Scientist: Our target is the [ribosomal protein bS18]-alanine N-acetyltransferase from Desulfurobacterium. Its site mixes exposed aromatic and aliphatic side chains with charged ones, so a binder has to cover greasy surface without stranding charges. Ours is a 78-residue minibinder.

The target sequence is: MRSLLVREFREEDLSSILKIEEESFSDPWSEGSFLKEAELPFSRFLVAEEGGKVVGYLIAWVIGKTCDINKIAVLPSFRRRGVGKELLKKLLEVLKEEGVEEVFLEVRESNVPAIKLYESLGFRRIGLREGYYGNENALVFLKTF

The binder starts as: KLLKLFSEDDEEYIIELLEYFMRQVRQGEDIDEVKKIVFELAEKIDNSELRKKFKKIMEYIVEFYRDKRNHNHLEDIV

Here is the predicted structure of the unmutated complex.
Amino acid sequence: MRSLLVREFREEDLSSILKIEEESFSDPWSEGSFLKEAELPFSRFLVAEEGGKVVGYLIAWVIGKTCDINKIAVLPSFRRRGVGKELLKKLLEVLKEEGVEEVFLEVRESNVPAIKLYESLGFRRIGLREGYYGNENALVFLKTF
Amino acid sequence: KLLKLFSEDDEEYIIELLEYFMRQVRQGEDIDEVKKIVFELAEKIDNSELRKKFKKIMEYIVEFYRDKRNHNHLEDIV
């Protein structure tokens, strides 16, 4: 039975977030970085929970009427199960209610599945940043409401 | 939400500075050059404590954008 809930970050989620980070990246964020992020008034820090287990998170910044989606990660064993899609859908719902007009993100040029997901949610490619990830270009996407 | 950090008499100007920074960075402008301009413009914030708080927030934002490419791992959402 699937019971995926997307909600705001709480400090008790931190150990789970750090585990996702360590399993996902070679240079994971520190505990202090996530705590500082949670204190920012322009930050939207969401977590995805399945059966009481935190399995993903999303961080975005809202300044004025513009949002940048800065970080999305899903625990490796829970990938390709719609966790990222549900995180994004909840964020977009919150942003629309807040009166945000534009939502930006960057994605690896090679990440075709993520690109297709963003397109299905109304994002459109508007640019490319050469070497953004060091060894790979980034595509820049925009959604307008 | 930025209202909780700043008084309303400076809020609109601070939001304009933040939006200016974000727009320039999205357009590919040099982060350090944009930071210099924003810090110059921040001197127009009359309240010195608010000006200091704004500058601290800007330092965090600048550092974040310098590191952003290593933290945007969107392949995990599919």
């Amino acid at each position: 039975m699937r019971s995926l809930l997307v909600r705001e970050f709480r400090e008790e989620d931190l150990s789970s977030i750090l585990k996702i980070e360590e399993e996902s990246f070679s240079d994971p964020w520190s505990e202090g970085s996530f705590l500082k992020e949670a204190e920012l008034p322009f930050s939207r820090f969401l977590v995805a929970e399945e059966g009481g287990k935190v399995v993903g998170y999303l961080i975005a910044w809202v300044i004025g009427k513009t949002c940048d989606i800065n970080k999305i990660a899903v625990l490796p064993s829970f990938r390709r199960r719609g966790v990222g899609k549900e995180l994004l859908k909840k964020l977009l719902e919150v942003l629309k209610e807040e009166g945000v007009e534009e939502v930006f993100l960057e994605v690896r040029e090679s990440n075709v599945p993520a690109i297709k997901l963003y397109e299905s949610l109304g994002f459109r490619r508007i640019g490319l940043r050469e070497g953004y990830y060091g060894n790979e270009n980034a595509l820049v996407f925009l959604k307008t409401f | 939400k930025l209202l909780k950090l700043f008084s309303e008499d400076d809020e609109e100007y601070i939001i304009e500075l933040l939006e200016y920074f974000m727009r320039q960075v999205r357009q590919g402008e040099d982060i350090d050059e944009v930071k210099k301009i924003v810090f110059e413009l921040a001197e127009k914030i009359d309240n010195s404590e608010l000006r200091k708080k704004f500058k601290k927030i800007m330092e965090y934002i600048v550092e974040f954008y310098r590191d952003k490419r290593n933290h945007n791992h969107l392949e995990d959402i599919v």

Colleague: All structures and binding effects here are computed predictions, not laboratory measurements. Each mutant is compared with the template, the best design so far. Mutated residues are the binder's, and their contact partners are the target's unless I say otherwise.

Scientist: What does I15->T + R26->Y do, in helix 1?

Colleague: I15 grazes G64, while R26 forms a salt bridge with D68, lies against F104 and has a backbone hydrogen bond to R129. The pair gives a predicted loss. T15 makes little contact, and Y26 hydrogen-bonds to D68 and E106. A neutral ring may suit this acidic patch less well, though either mutation could be responsible.

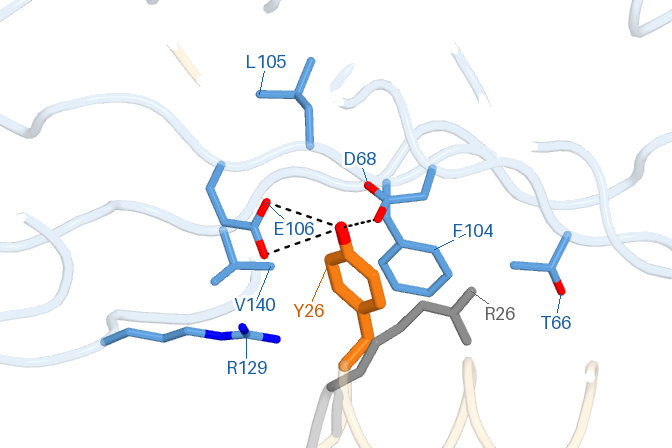
R26->Y near target D68, F104 and E106, with the old side chain gray, the new one orange and target residues blue. Each close-up shows one of several predicted models, with close polar atoms joined by dashes; the description keeps to bonds found in a majority of the models.

Scientist: And R69->L, in helix 3?

Colleague: R69 rests against Y132 and Y133. Predicted binding is essentially unchanged. Leucine keeps only Y132, suggesting that arginine's charge and reach add little.

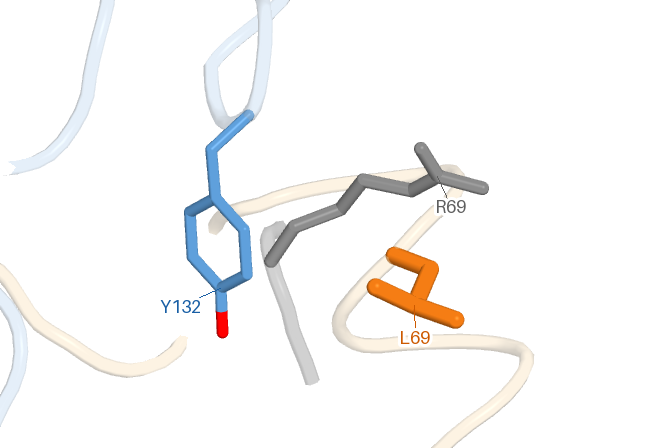
R69->L beside target Y132.

Scientist: How about I15->W + V78->N?

Colleague: I15 only brushes G64. V78, ending the tail, touches P113 and A114 and shares a backbone hydrogen bond with R80. This is a predicted gain, and both mutations enter the template. W15 covers F42 and I63, while N78 keeps the backbone bond and meets L117. Burying hydrophobic surface under the indole is a plausible cause, but neither mutation is isolated.

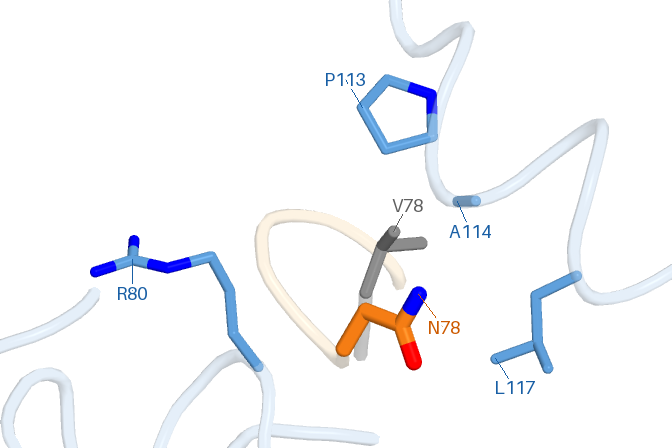
V78->N near target R80, P113, A114 and L117.

Scientist: What about N72->D + D76->K, in the tail?

Colleague: N72 hydrogen-bonds to R108, and D76 leans on R79. The prediction holds level. D72 forms a salt bridge with R108, and K76 reaches S24 and F25, but binder R69 loses its salt bridge to target D27, so the changes may cancel.

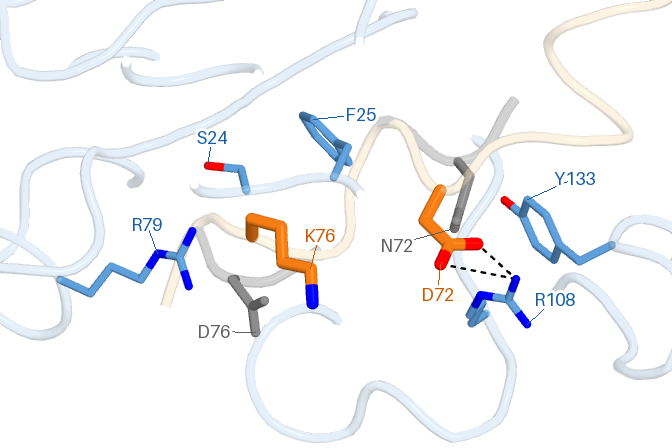
N72->D + D76->K with target S24, F25, R79 and R108.

Scientist: And D76->P?

Colleague: That replaces the aspartate against R79, with no predicted gain or loss. Proline finds no lasting partner, so that contact seems dispensable.

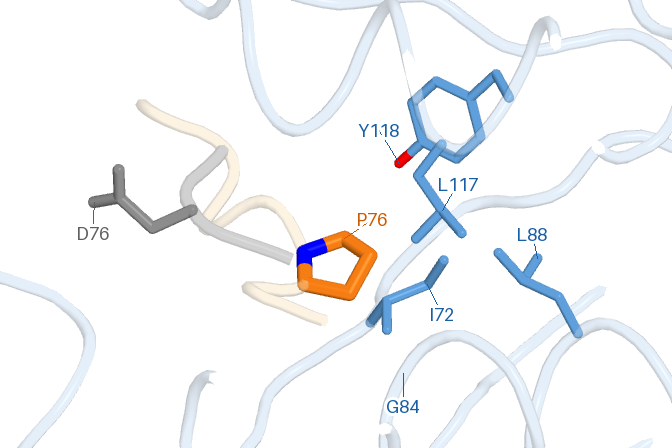
D76->P with target I72, L117 and Y118.

Scientist: What comes of R26->M + E75->W?

Colleague: R26 pairs with D68 and touches F104, whereas E75 skims N111. Predicted binding stays about the same. M26 lies along D68, F104 and E106, and W75 contacts S110 and N111. A flexible neutral chain may substitute for arginine, or the tryptophan may mask a cost.

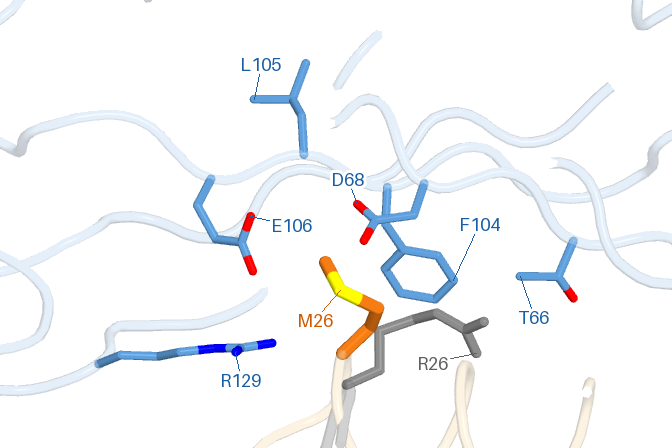
R26->M near target D68, F104 and E106.

Scientist: And N78->P?

Colleague: N78 touches L117 and has the backbone bond to R80. The result is a predicted tie. Proline, which lacks a backbone NH, gives up that bond and rests on P113, so the bond looks optional.

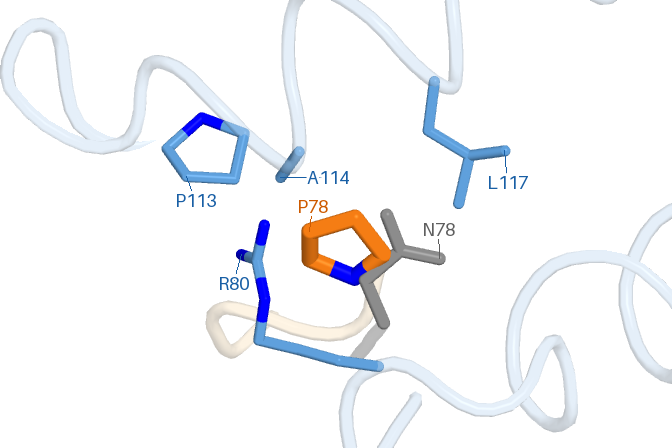
N78->P near target R80, P113 and L117.

Scientist: What happens with N70->E + H73->E?

Colleague: Binder N70 touches and hydrogen-bonds to W29, while H73 lightly meets target N70 and I72. Little changes in the prediction. E70 has no stable partner and E73 just brushes R108, suggesting that neither position carries much.

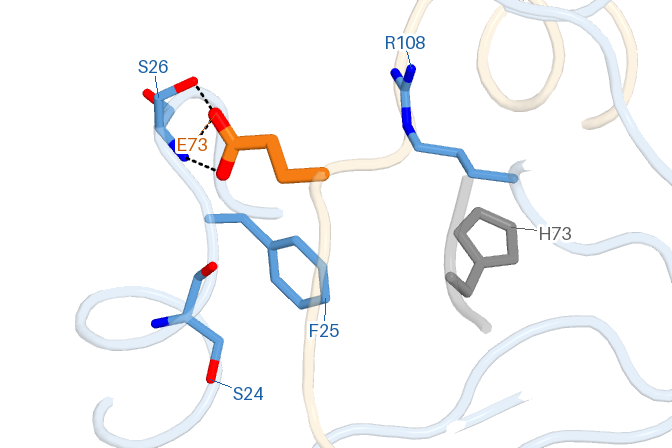
H73->E with target F25 and R108.

Scientist: How does I61->H + N78->W fare?

Colleague: I61, in helix 3, sits against F42 and W61, and N78 contacts L117 and R80. The predicted loss is large. H61 keeps the same neighbors, and W78 spreads over P113, A114 and L117. I suspect the cost of burying a polar imidazole between aromatic rings, though the bulky tryptophan could also be responsible.

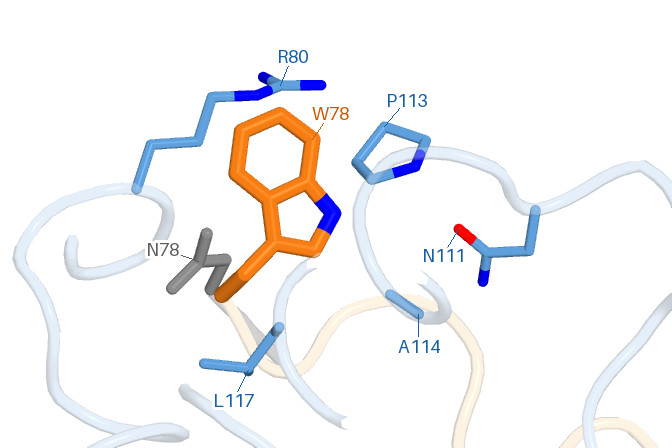
N78->W near target P113, A114 and L117.

Scientist: And I77->F?

Colleague: I77 nestles among I72, L117 and Y118. Predicted binding barely moves. Phenylalanine keeps these and adds packing on V74, G84 and A114, so the pocket seems to accept bulk without rewarding it.

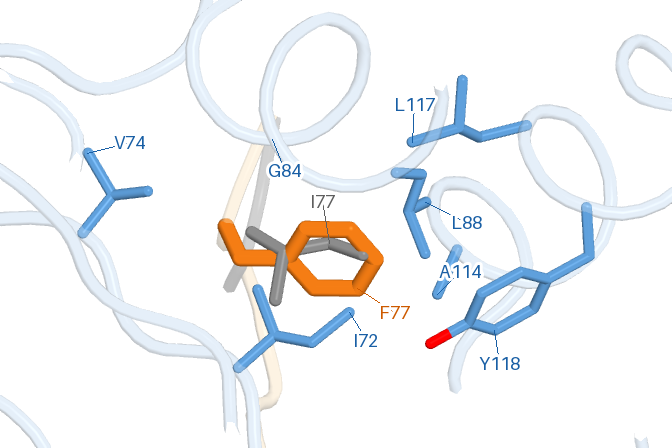
I77->F among target I72, V74, A114, L117 and Y118.

Scientist: What about N70->K + N78->D?

Colleague: N70 contacts W29, and N78 contacts L117 and R80. The mutant is predicted to match the template. K70 makes no persistent contact, and D78 hydrogen-bonds to the G82 backbone. Both positions appear to tolerate charge.

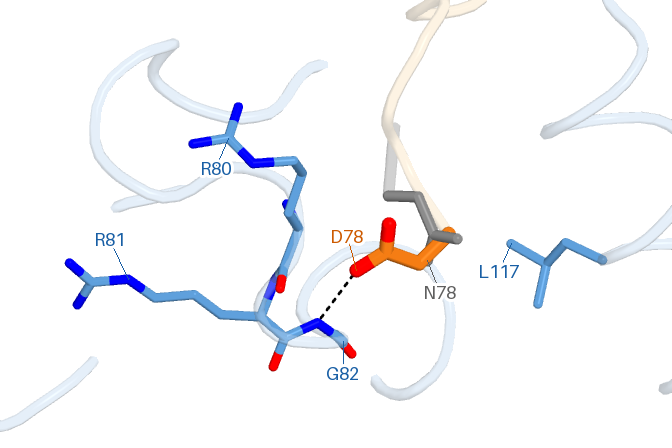
N78->D near target R80, G82 and L117.

Scientist: And V25->A + I77->L?

Colleague: V25, in helix 1, grazes R129, and I77 occupies the pocket of I72, L117 and Y118. Predicted binding is much the same. A25 is out of steady contact, and L77 retains I72 and Y118, which may be all the packing needed there.

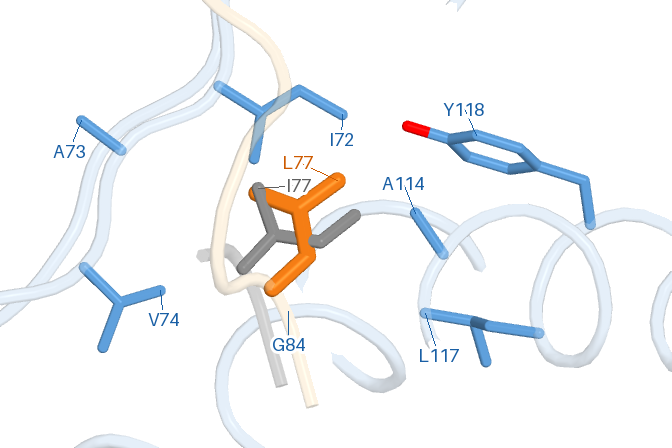
I77->L with target I72, L117 and Y118.

Scientist: What does V25->S + E75->K give?

Colleague: V25 and E75 make only glancing contact, with R129 and N111 respectively. There is no appreciable predicted change. S25 has no regular partner, while K75 touches F25 and hydrogen-bonds to the S24 backbone. Such exposed contacts may do little more than replace water.

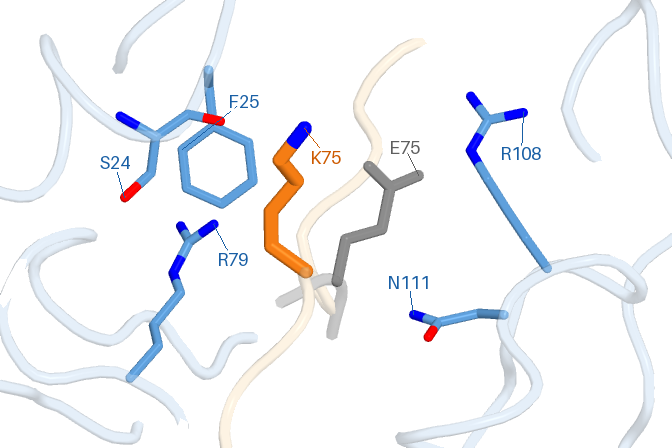
E75->K near target S24, F25 and N111.

Scientist: And R26->W?

Colleague: Arginine holds the D68 salt bridge beside F104. Replacing it brings a predicted loss. W26 hydrogen-bonds to D68 and covers T66, C67 and F104, but binder E19 comes off I63 and G64. The rigid indole may shift helix 1, besides giving up the charge pair.

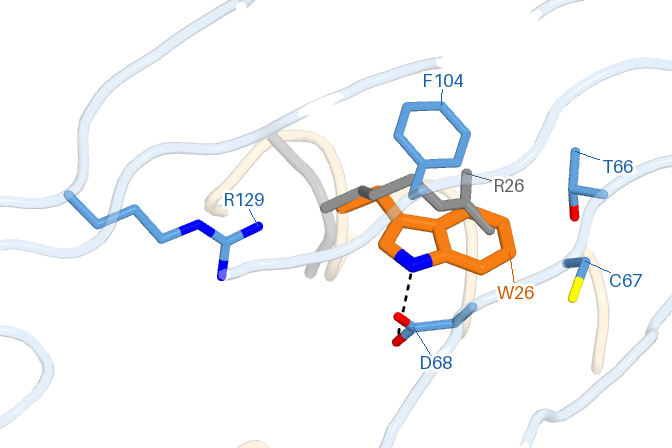
R26->W near target T66, C67, D68 and F104.

Scientist: How about Q27->A + Y60->H?

Colleague: Q27, in helix 1, hardly reaches R129. Y60, in helix 3, lies against K36, L40 and W61 and hydrogen-bonds to E37. Together they yield a predicted gain, and the template takes both. A27 has no steady partner, and H60 leaves W61 but keeps the rest. The smaller polar ring may suit this charged edge, or alanine may stabilize its helix; the credit can't be divided.

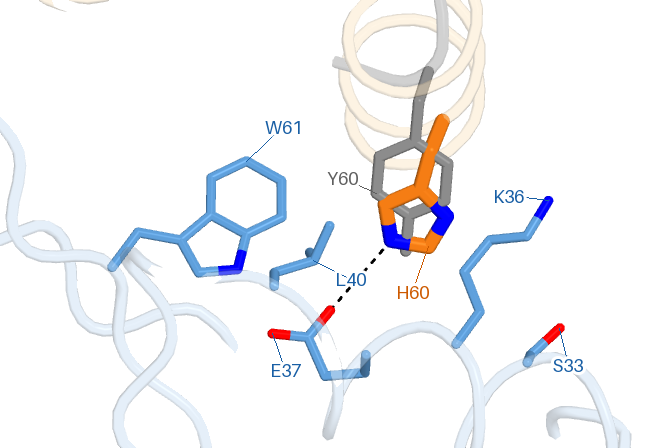
Y60->H with target K36, E37, L40 and W61.

Scientist: And E75->S + D76->P?

Colleague: In this template they make backbone hydrogen bonds, E75 to N111 and D76 to R79. The prediction is flat. S75 meets F25 and A73 and bonds to the I72 and V74 backbones, while P76 stays with R79. The tail seems to have several comparable arrangements.

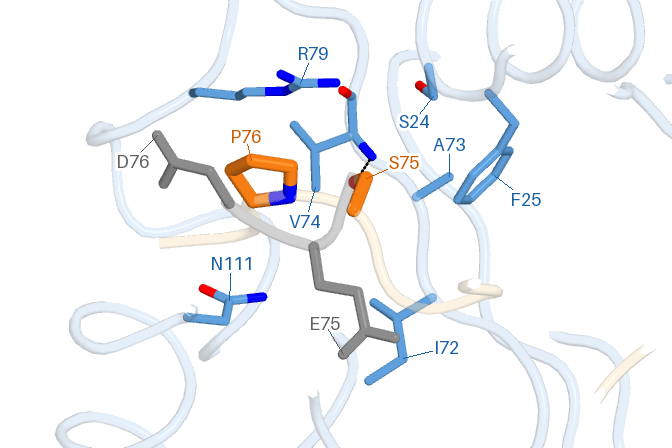
E75->S + D76->P near target F25, I72, V74 and R79.

Scientist: What does F64->V do?

Colleague: F64, in helix 3, presses against target W29, W61 and N70. A predicted gain follows, and V64 joins the template. Valine keeps all three partners, while binder D67 gains a salt bridge to K71 and binder H60 reaches S33. The smaller side chain probably lets the helix settle more closely.

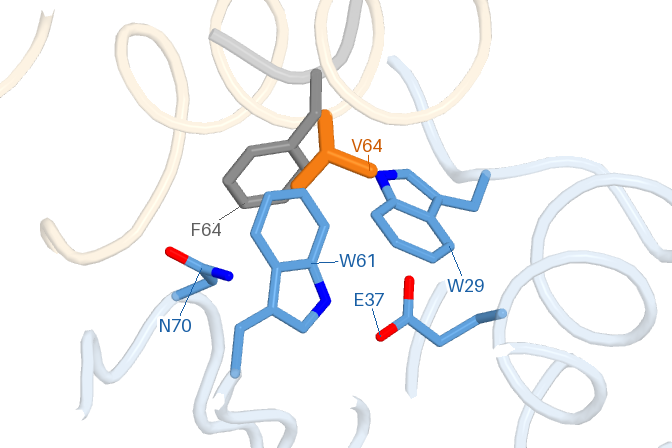
F64->V among target W29, W61 and N70.

Scientist: And R26->Y + N78->D?

Colleague: R26 touches T66 and F104 and pairs with D68, while N78 rests on L117. This comes out as a predicted loss. Y26 keeps the packing without the salt bridge, and D78 bonds to the R80 and G82 backbones. Tyrosine is the likelier cause, since D78 appears in an earlier level mutant and Y26 in an earlier loss.

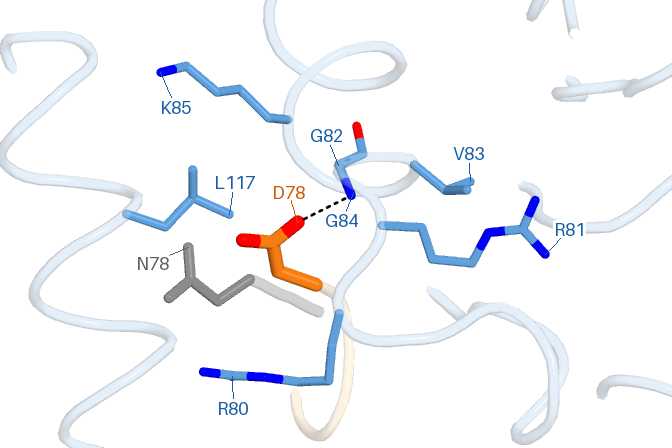
N78->D near target R80, G82 and L117.

Scientist: What about R26->T + D76->Q?

Colleague: R26 spans T66, D68 and F104, and D76 lies against R79 and R80. Here we get a predicted loss. T26 retains only the backbone bond to R129, while Q76 hydrogen-bonds to R79. Threonine is probably too short, as position 76 tolerates other substitutions.

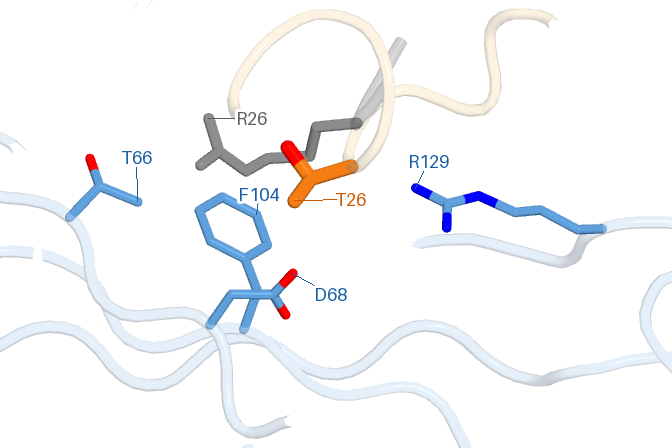
R26->T with target T66, D68, F104 and R129.

Scientist: Which design comes out best overall?

Colleague: The one carrying I15->W + Q27->A + Y60->H + F64->V + V78->N, a large predicted gain over the start, with a confidently modelled interface.

Its sequence is: KLLKLFSEDDEEYIWELLEYFMRQVRAGEDIDEVKKIVFELAEKIDNSELRKKFKKIMEHIVEVYRDKRNHNHLEDIN

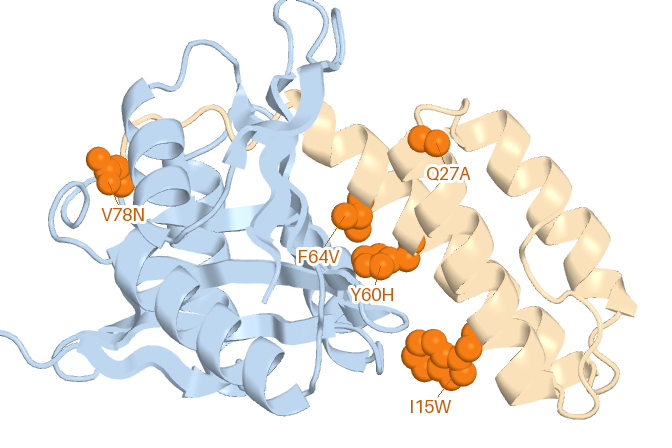
The whole final complex, with the target pale blue, the binder pale orange and side chains that differ from the start as orange spheres.

Scientist: So what does this target want from a binder?

Colleague: The predictions favor hydrophobic cover over target F42, W61 and I63, supplied by binder W15, L18, M22, I57, I61 and Y65. Fit seems to matter more than size: valine is favored over phenylalanine at 64, the only gain traced to a single mutation. Histidine at 60 suits the edge by target K36 and E37, though its gain is shared with A27, as W15's is with N78.

At binder position 26 they favor a long, flexible side chain, with arginine pairing with target D68 and methionine possibly tolerated. Position 77 accepts isoleucine, leucine or phenylalanine against target I72 and Y118, and extra contacts along the tail generally bring no predicted benefit. The predictions argue against aromatic or short residues at 26, and most strongly against combining histidine at 61 with tryptophan at 78.